# Substitutions in an antibody Fv against a cupin domain

The target was a cupin domain from Pseudomonadota.

Target sequence: MASYKHEVTTASSDVWQKLVTPEGEPAGFRMRGTLPTDPDGVELLMEHWDAGMTEPPHSHPGDDMTIVVEGRMAVQYYKRDANGKLQADGEPFVLEQGEVGYNKAGRIHDARYLADCKLAFVHSGPFGFTEES

Starting Fv, with its heavy chain (HC) and light chain (LC) each numbered sequentially: VH: QVQLVQSGAEVKKPGASVKVSCKASGYIFTRSYMHWVRQAPGQGLEWMGWIDLGLGETNYTQMFQGRVTMTRDTSISTAYMEVSRLRSDDTAVYYCARPNEQSGYYFAMDVWGKGTTVTVSS VL: QSALTQPPSASGSPGQSVTISCTGTSSIVINYKRLSWYQQHPGKAPKLMIYEGSKRPSGVPDRFSGSKSGNTASLTVSGLQAEDEADYYCSSIEKNMVVVFGGGTKLTVL

Predicted starting complex, target first:
Amino acid sequence: MASYKHEVTTASSDVWQKLVTPEGEPAGFRMRGTLPTDPDGVELLMEHWDAGMTEPPHSHPGDDMTIVVEGRMAVQYYKRDANGKLQADGEPFVLEQGEVGYNKAGRIHDARYLADCKLAFVHSGPFGFTEES
Amino acid sequence: QVQLVQSGAEVKKPGASVKVSCKASGYIFTRSYMHWVRQAPGQGLEWMGWIDLGLGETNYTQMFQGRVTMTRDTSISTAYMEVSRLRSDDTAVYYCARPNEQSGYYFAMDVWGKGTTVTVSS
Amino acid sequence: QSALTQPPSASGSPGQSVTISCTGTSSIVINYKRLSWYQQHPGKAPKLMIYEGSKRPSGVPDRFSGSKSGNTASLTVSGLQAEDEADYYCSSIEKNMVVVFGGGTKLTVL
């Protein structure tokens, strides 16, 4: 059995009440998890988004997963045409409560929140956010 | 240049239906919503509902539940709004409008169609 | 009846400031981040002037400003010009993603 060092986070309703918003951000609340932010590891963020909020098209440098703990959200994927302009890549889809979305590194996507949403966002390596336009 | 181009004026009799179209251009249609707002002569703005243009899901004001149907055709970037069982007090200008993409919170409507006049008379 | 209450009219002379109020009812508590203001000239579609309570879209002059006190939001138009004569509507989006408009205020420039 592999030996490992870890920190245990006690699950409680308080986790969703301790979320912070970034200064100047219009979109919502973010909280970094209690797990270590190891650049070679995996980071968990717990997030709360109000119904009706949207994110612009963007990409991340690493693979990620979004777990919908509560609510429902829609995701639209994008691709670039020969002139470099964004185009919809297929139809949007919905993640219902309990469902998981997986994005490969660099895949362009957006989000819109169809209800009040509580999310667990898991990503590998350092977090990054590139707004695509 | 974001544009919303609406279908032309309609004259209808009570009991009929009317279907108004709104063709969008200059932005990615399926990531957005379309709102429909009407205005009777000399009156204020009245929100009718919205449609999620990608998913086709709708939300109507209570007053129009059961009488309004909002649809879209994503292949031609066009939204539709149909009102059935028309009454004389449905005479109004009907607008389509899209939400402001600069706001991450609310559906403030920054681009409007020019409006479609629907007259219901006997 | 509108769930957002506006005075039916307001007036001012060129160069003056005018404030138009928008008051929530017992069922509508004003959330500044969910509030917008529209200007409408006769025969024209409405134009968005303020969103998220105080932000101006590109092309809207800074003499248009939004504010809030208690359950009342306000649109202030300073340095009044003849072109500001129009109808003004406040609007709110509620948590269930339902949009409500105020009854409108006719602004006259004297």

Every structure and binding outcome described here was predicted by computation, not measured.

## The heavy-chain loops CDR-H2 and CDR-H3

Round 1 made HC Y105N in CDR-H3, where the tyrosine lay against target Met53. Predicted binding by the variant trailed far behind that of the running best, the starting design. No reliable pose emerged, so the asparagine's contacts were unknown. A small amide probably could not replace the broad surface that an aromatic ring offers a methionine.

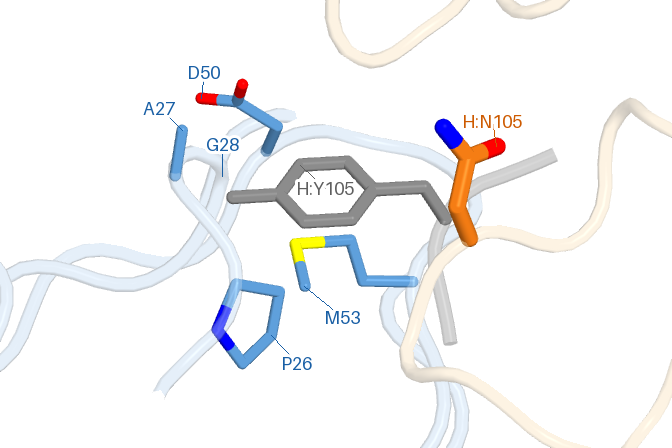
HC Y105N is shown with the old side chain in gray, the new one in orange, and target Pro26, Ala27, Gly28, Asp50 and Met53 in blue. These views use one predicted model apiece and draw its polar contacts as dashes; the discussion ignores those that don't recur across predictions.

Round 2 introduced HC G54Y in CDR-H2, at a glycine that only grazed target Glu91, Pro92 and Arg112. In summary, G54Y was a large predicted setback and was dropped. The variant could not be placed on the target with any certainty. There may have been no room for a ring, or the loop may have needed a backbone shape that glycine adopts most easily.

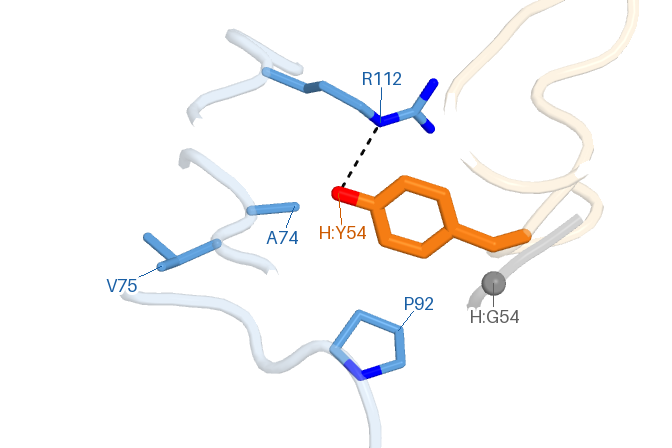
HC G54Y is shown with target Ala74, Val75, Pro92 and Arg112.

Round 3 tested HC E57T, replacing a CDR-H2 glutamate that formed a salt bridge with target Arg72. In the model, E57T rendered the binder much less sticky toward the target, so the glutamate stayed. The binding arrangement became uncertain, plausibly because threonine has neither the charge nor the reach to pair with that arginine.

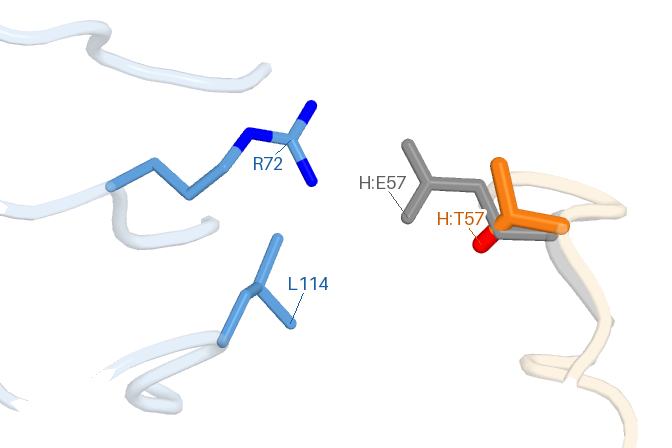
HC E57T is shown with target Arg72 and Leu114.

Round 4 made HC S103L in CDR-H3, where the serine brushed target Thr54. Predicted engagement of the target waned sharply, and the substitution was discarded. There was no dependable complex to inspect. One possibility is that a bulkier, more hydrophobic side chain disturbed the way CDR-H3 lay along the target.

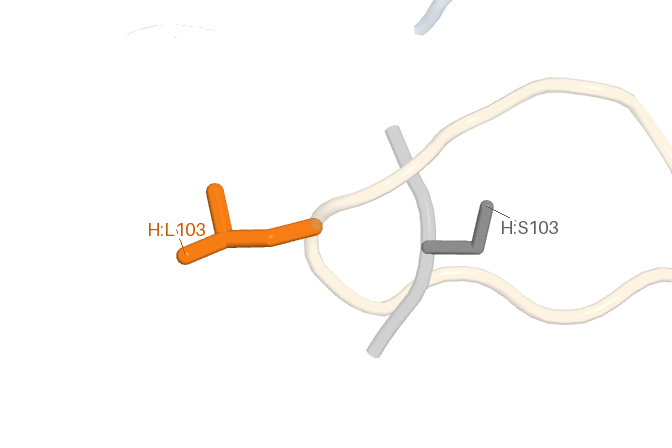
HC S103L is shown with no target residue near enough to be drawn.

Round 5 brought HC L55P to CDR-H2, where the leucine rested on target Pro92 and Val94. The computed call on L55P was far worse, and the leucine was kept. The variant had no well-defined pose. Proline probably gave up leucine's reach into this hydrophobic patch, and its constrained backbone may also have bent the loop.

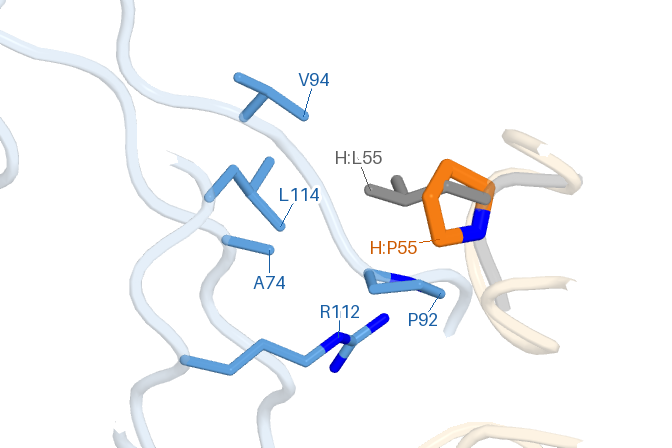
HC L55P is laid onto the earlier design's pose, with target Ala74, Pro92, Val94, Arg112 and Leu114.

Round 6 tried HC Y105R at the CDR-H3 tyrosine that contacted target Met53. Modelled binding by the variant fell far short of that of the running best, still the starting design. The arginine's contacts could not be assigned. Since neither a short polar residue nor a long cationic one had served here, the tyrosine ring itself seemed to matter.

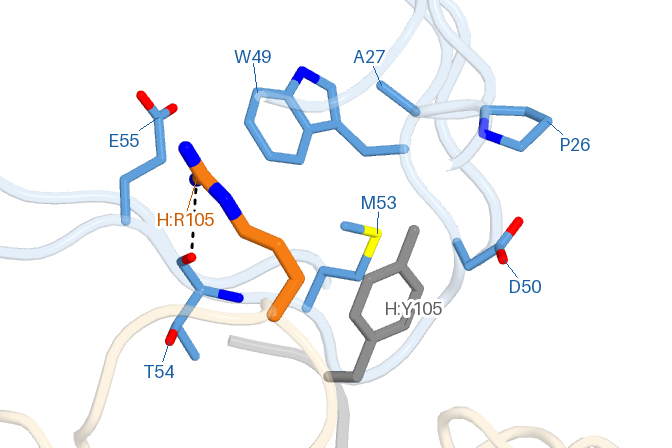
HC Y105R is shown with target residues including Pro26, Trp49, Asp50, Met53 and Glu55.

## CDR-H1 and CDR-L1

Round 7 made HC S32T in CDR-H1, at a serine with no persistent contact with the target. The prediction amounted to a neutral change, and the serine was retained. Threonine likewise made no lasting contact, although neighbouring HC Arg31 gained a backbone hydrogen bond to target Arg112. The extra methyl group was apparently tolerated, and the new bond brought no evident benefit.

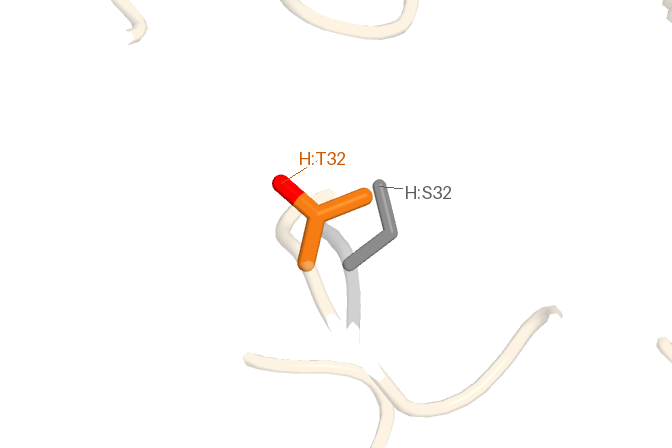
HC S32T is shown with no target residue within drawing range.

Round 8 introduced LC R34L in CDR-L1, where the arginine made only glancing contact with target Asp50. R34L left the binder far less sticky in the prediction and was set aside. No trustworthy pose was found. So faint a contact hardly explained the size of the loss, though arginine may have attracted the aspartate from a distance or supported the neighbouring binder loops.

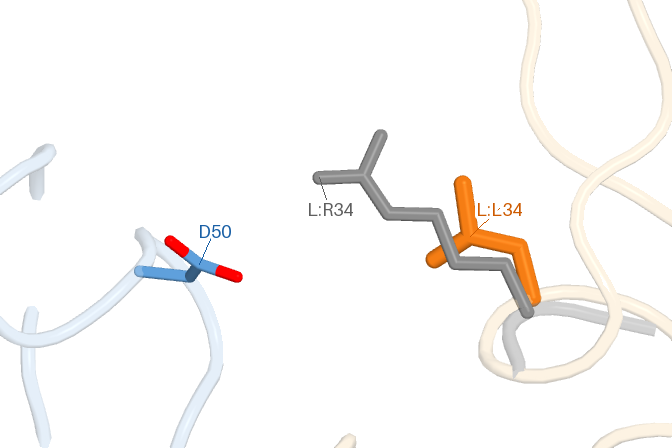
LC R34L is laid onto the earlier design's pose, with target Asp50.

## Opposite target Arg112, Thr54 and Val94

Round 9 tested HC D52E at the CDR-H2 aspartate that formed a salt bridge with target Arg112. Computed engagement of the target fell steeply, so the aspartate remained. The variant's position on the target was unresolved. Glutamate keeps the charge but adds a methylene group, which suggested that the carboxylate had to sit at a particular distance from the backbone.

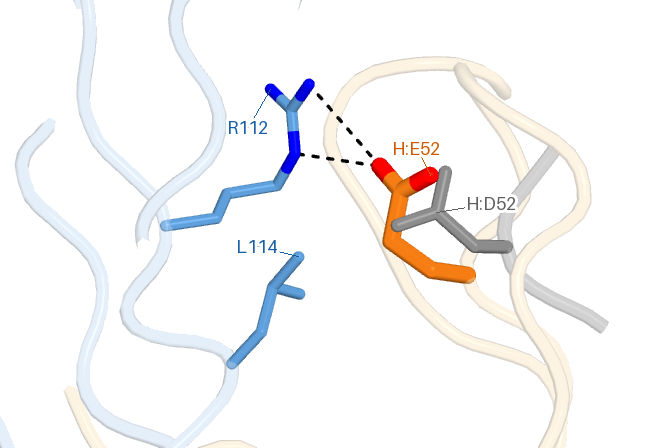
HC D52E is shown with target Arg112 and Leu114.

Round 10 made HC S103T at the CDR-H3 serine that lightly touched target Thr54. The call on predicted binding was worse, and S103T was not adopted. Threonine packed against target Pro56, while HC Tyr106 gained packing and a hydrogen bond with target Asp50. These added contacts did not explain the decline. Taken with the larger loss for leucine, it suggested that this position tolerated extra bulk poorly.

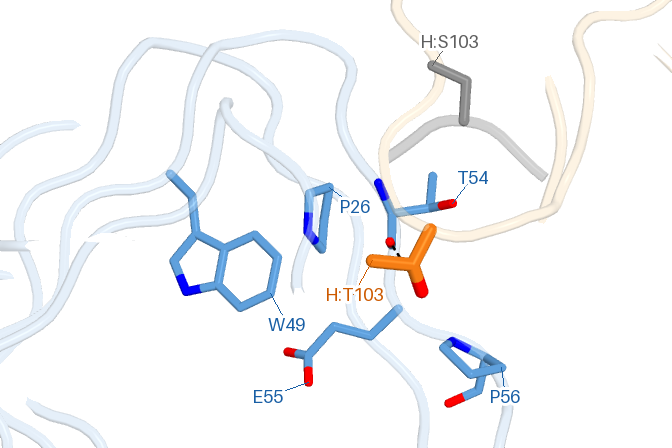
HC S103T is shown with the old binder laid onto the new pose, beside target Pro26, Trp49, Thr54, Glu55 and Pro56.

Round 11 applied HC L55T to the CDR-H2 leucine lying over target Pro92 and Val94. Predicted binding lagged far behind that of the running best, which stayed as it was. The variant could not be positioned reliably. Threonine lacks proline's ring constraint yet also fared badly, so the simplest shared explanation was the loss of a long hydrophobic side chain.

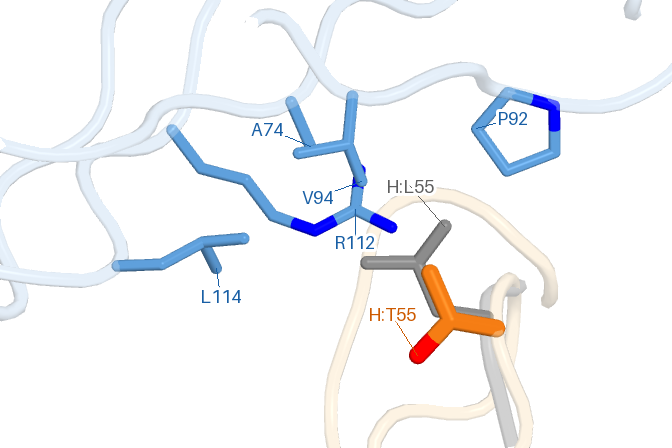
HC L55T is laid onto the earlier design's pose, with target Ala74, Pro92, Val94, Arg112 and Leu114.

Round 12 made HC D52S at the CDR-H2 aspartate paired with target Arg112. Overall, D52S was a major computed setback, leaving the starting design as the running best. No credible complex emerged. Serine is short but uncharged, whereas glutamate had been charged but longer, so the site probably required both aspartate's charge and its length.

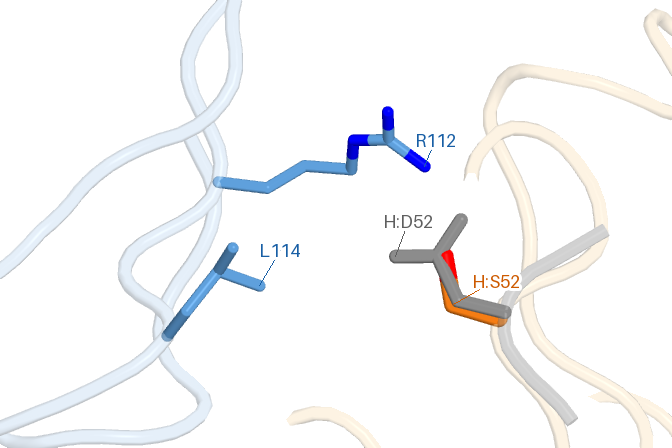
HC D52S is shown with target Arg112 and Leu114.

## Along target Ala51 to Thr54 and around Arg112

Round 13 introduced HC G104H in CDR-H3, where the glycine's backbone was hydrogen-bonded to the backbone of target Thr54. In the model, G104H made the binder stickier toward the target, and the variant became the running best. Histidine preserved that bond and added packing against target Pro26. A bond between backbones can survive a change of side chain, and here there was apparently room for a ring to reach more of the target.

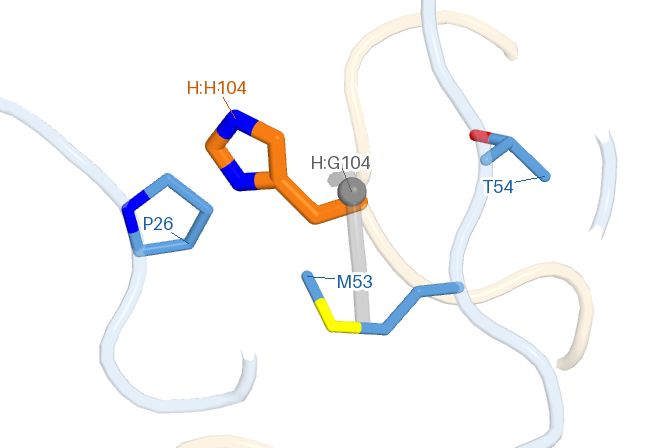
HC G104H is shown with target Pro26, Met53 and Thr54.

Round 14 added HC Y106F to the design carrying G104H. This CDR-H3 tyrosine leaned on target Thr54 and shared a main-chain hydrogen bond with target Gly52. Predicted engagement of the target intensified, and Y106F was carried forward. Phenylalanine kept the hydrogen bond and now packed against Gly52. Removing the hydroxyl may have let the ring settle more favorably on the target loop, where glycine leaves the backbone exposed.

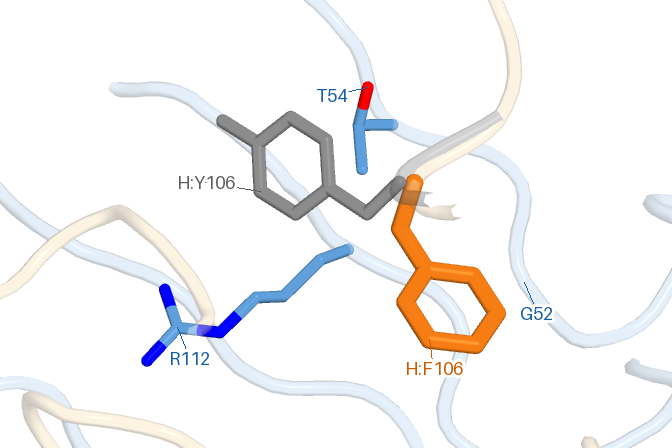
HC Y106F is shown with target Gly52, Thr54 and Arg112.

Round 15 made HC Y33I on top of G104H and Y106F, replacing a CDR-H1 tyrosine that lay against target Arg112. The computed call was better, and Y33I joined the running best. Isoleucine itself had no stable contact with the target. Elsewhere, HC Arg31 gained a backbone hydrogen bond to target Arg112, HC Leu55 reached target Phe93, and HC Tyr105 packed against target Gly52, which LC Met97 let go.

The smaller side chain may have allowed the surrounding loops to seat better. The Arg31 bond alone was an unlikely explanation, since it had also appeared with the neutral S32T.

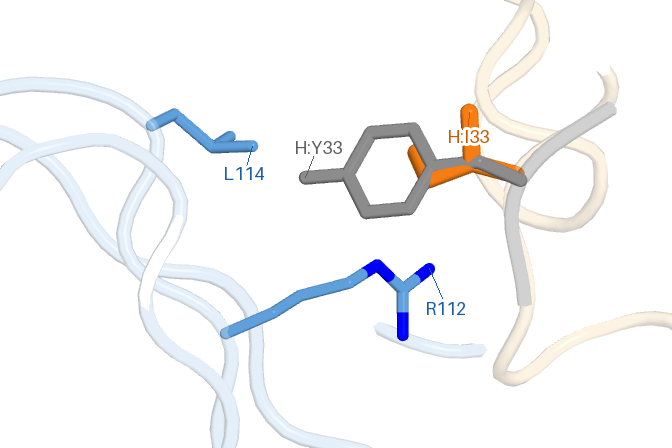
HC Y33I is shown with target Arg112 and Leu114.

Round 16 tested HC F106P in CDR-H3. In the running best, this phenylalanine contacted target Gly52 and Thr54 and made the main-chain hydrogen bond to Gly52. Binding by the variant was predicted to be far weaker, so phenylalanine was kept. Proline still touched Thr54 but lost both the bond and the packing with Gly52. HC Arg31 lost its hydrogen bonds to target Arg112 and the backbone of target Glu55, and HC Leu55 left target Phe93, although LC Met97 regained Gly52.

Proline has no amide hydrogen to donate and restricts the backbone. It probably disrupted the pairing between the loops, with effects that spread across the interface.

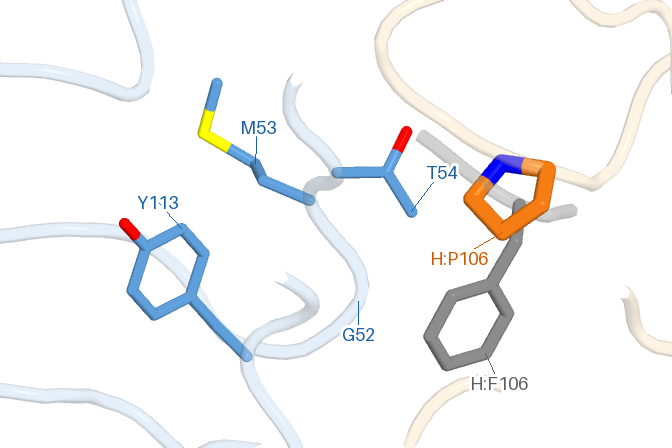
HC F106P is shown with target Gly52, Met53, Thr54 and Tyr113.

Round 17 made LC M97L in CDR-L3, where the methionine sat against target Ala51 and Leu114. The predicted result was a neutral change, and methionine stayed. Leucine touched the same residues, while HC Tyr105 lost its packing against target Asp50. This small nonpolar patch seemed to accept either of these similarly sized hydrophobic side chains.

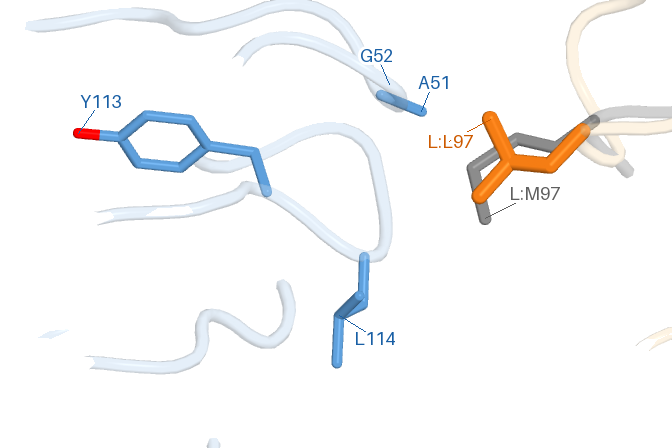
LC M97L is shown with target Ala51, Gly52, Tyr113 and Leu114.

## The interface as a whole

The overall best design carried HC Y33I, G104H and Y106F, and its predicted binding was far better than that of the starting Fv.

Final sequence: VH: QVQLVQSGAEVKKPGASVKVSCKASGYIFTRSIMHWVRQAPGQGLEWMGWIDLGLGETNYTQMFQGRVTMTRDTSISTAYMEVSRLRSDDTAVYYCARPNEQSHYFFAMDVWGKGTTVTVSS VL: QSALTQPPSASGSPGQSVTISCTGTSSIVINYKRLSWYQQHPGKAPKLMIYEGSKRPSGVPDRFSGSKSGNTASLTVSGLQAEDEADYYCSSIEKNMVVVFGGGTKLTVL

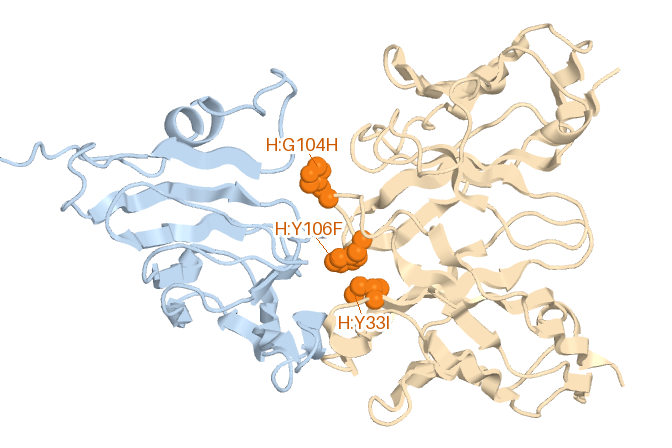
The final complex is shown with the target in pale blue, the binder in pale orange, and the side chains introduced by HC Y33I, G104H and Y106F as orange spheres.

The predictions favored a CDR-H2 that met the target's strand arginines with acids, HC Asp52 for target Arg112 and HC Glu57 for target Arg72. Between them, they favored glycine at HC 54 and a hydrophobic leucine at HC 55, covering target Pro92, Phe93 and Val94.

In CDR-H3, they favored main-chain hydrogen bonds from HC 104 and 106 to target Thr54 and Gly52, respectively. The preferred side chains were a small serine at 103, histidine at 104, tyrosine at 105 against target Asp50, Gly52 and Met53, and phenylalanine at 106. The histidine's packing with target Pro26 did not persist in the final model, so the source of its benefit remained uncertain.

In CDR-H1, isoleucine was preferred to tyrosine at HC 33. On the light chain, the models favored LC Arg34, which ended in a salt bridge with target Asp50, and accepted methionine or leucine at LC 97.

Other interface positions were never substituted, so their preferences went untested. HC Ile28 lay against target Tyr78 and Leu86, HC Thr30 hydrogen-bonded to target Gln76 and Arg112, and HC Phe107 covered target Gly52. HC Arg31 formed a salt bridge with target Asp110 and hydrogen bonds with target Glu55, Tyr78 and Arg112.

The predictions argued against removing the charge at HC 52, HC 57 or LC 34, lengthening the acid at HC 52, and adding bulk at HC 54 or 103. They also disfavored shortening the leucine at HC 55, giving up the aromatic ring at HC 105, and placing proline at HC 106, where the binder's backbone paired with the target's.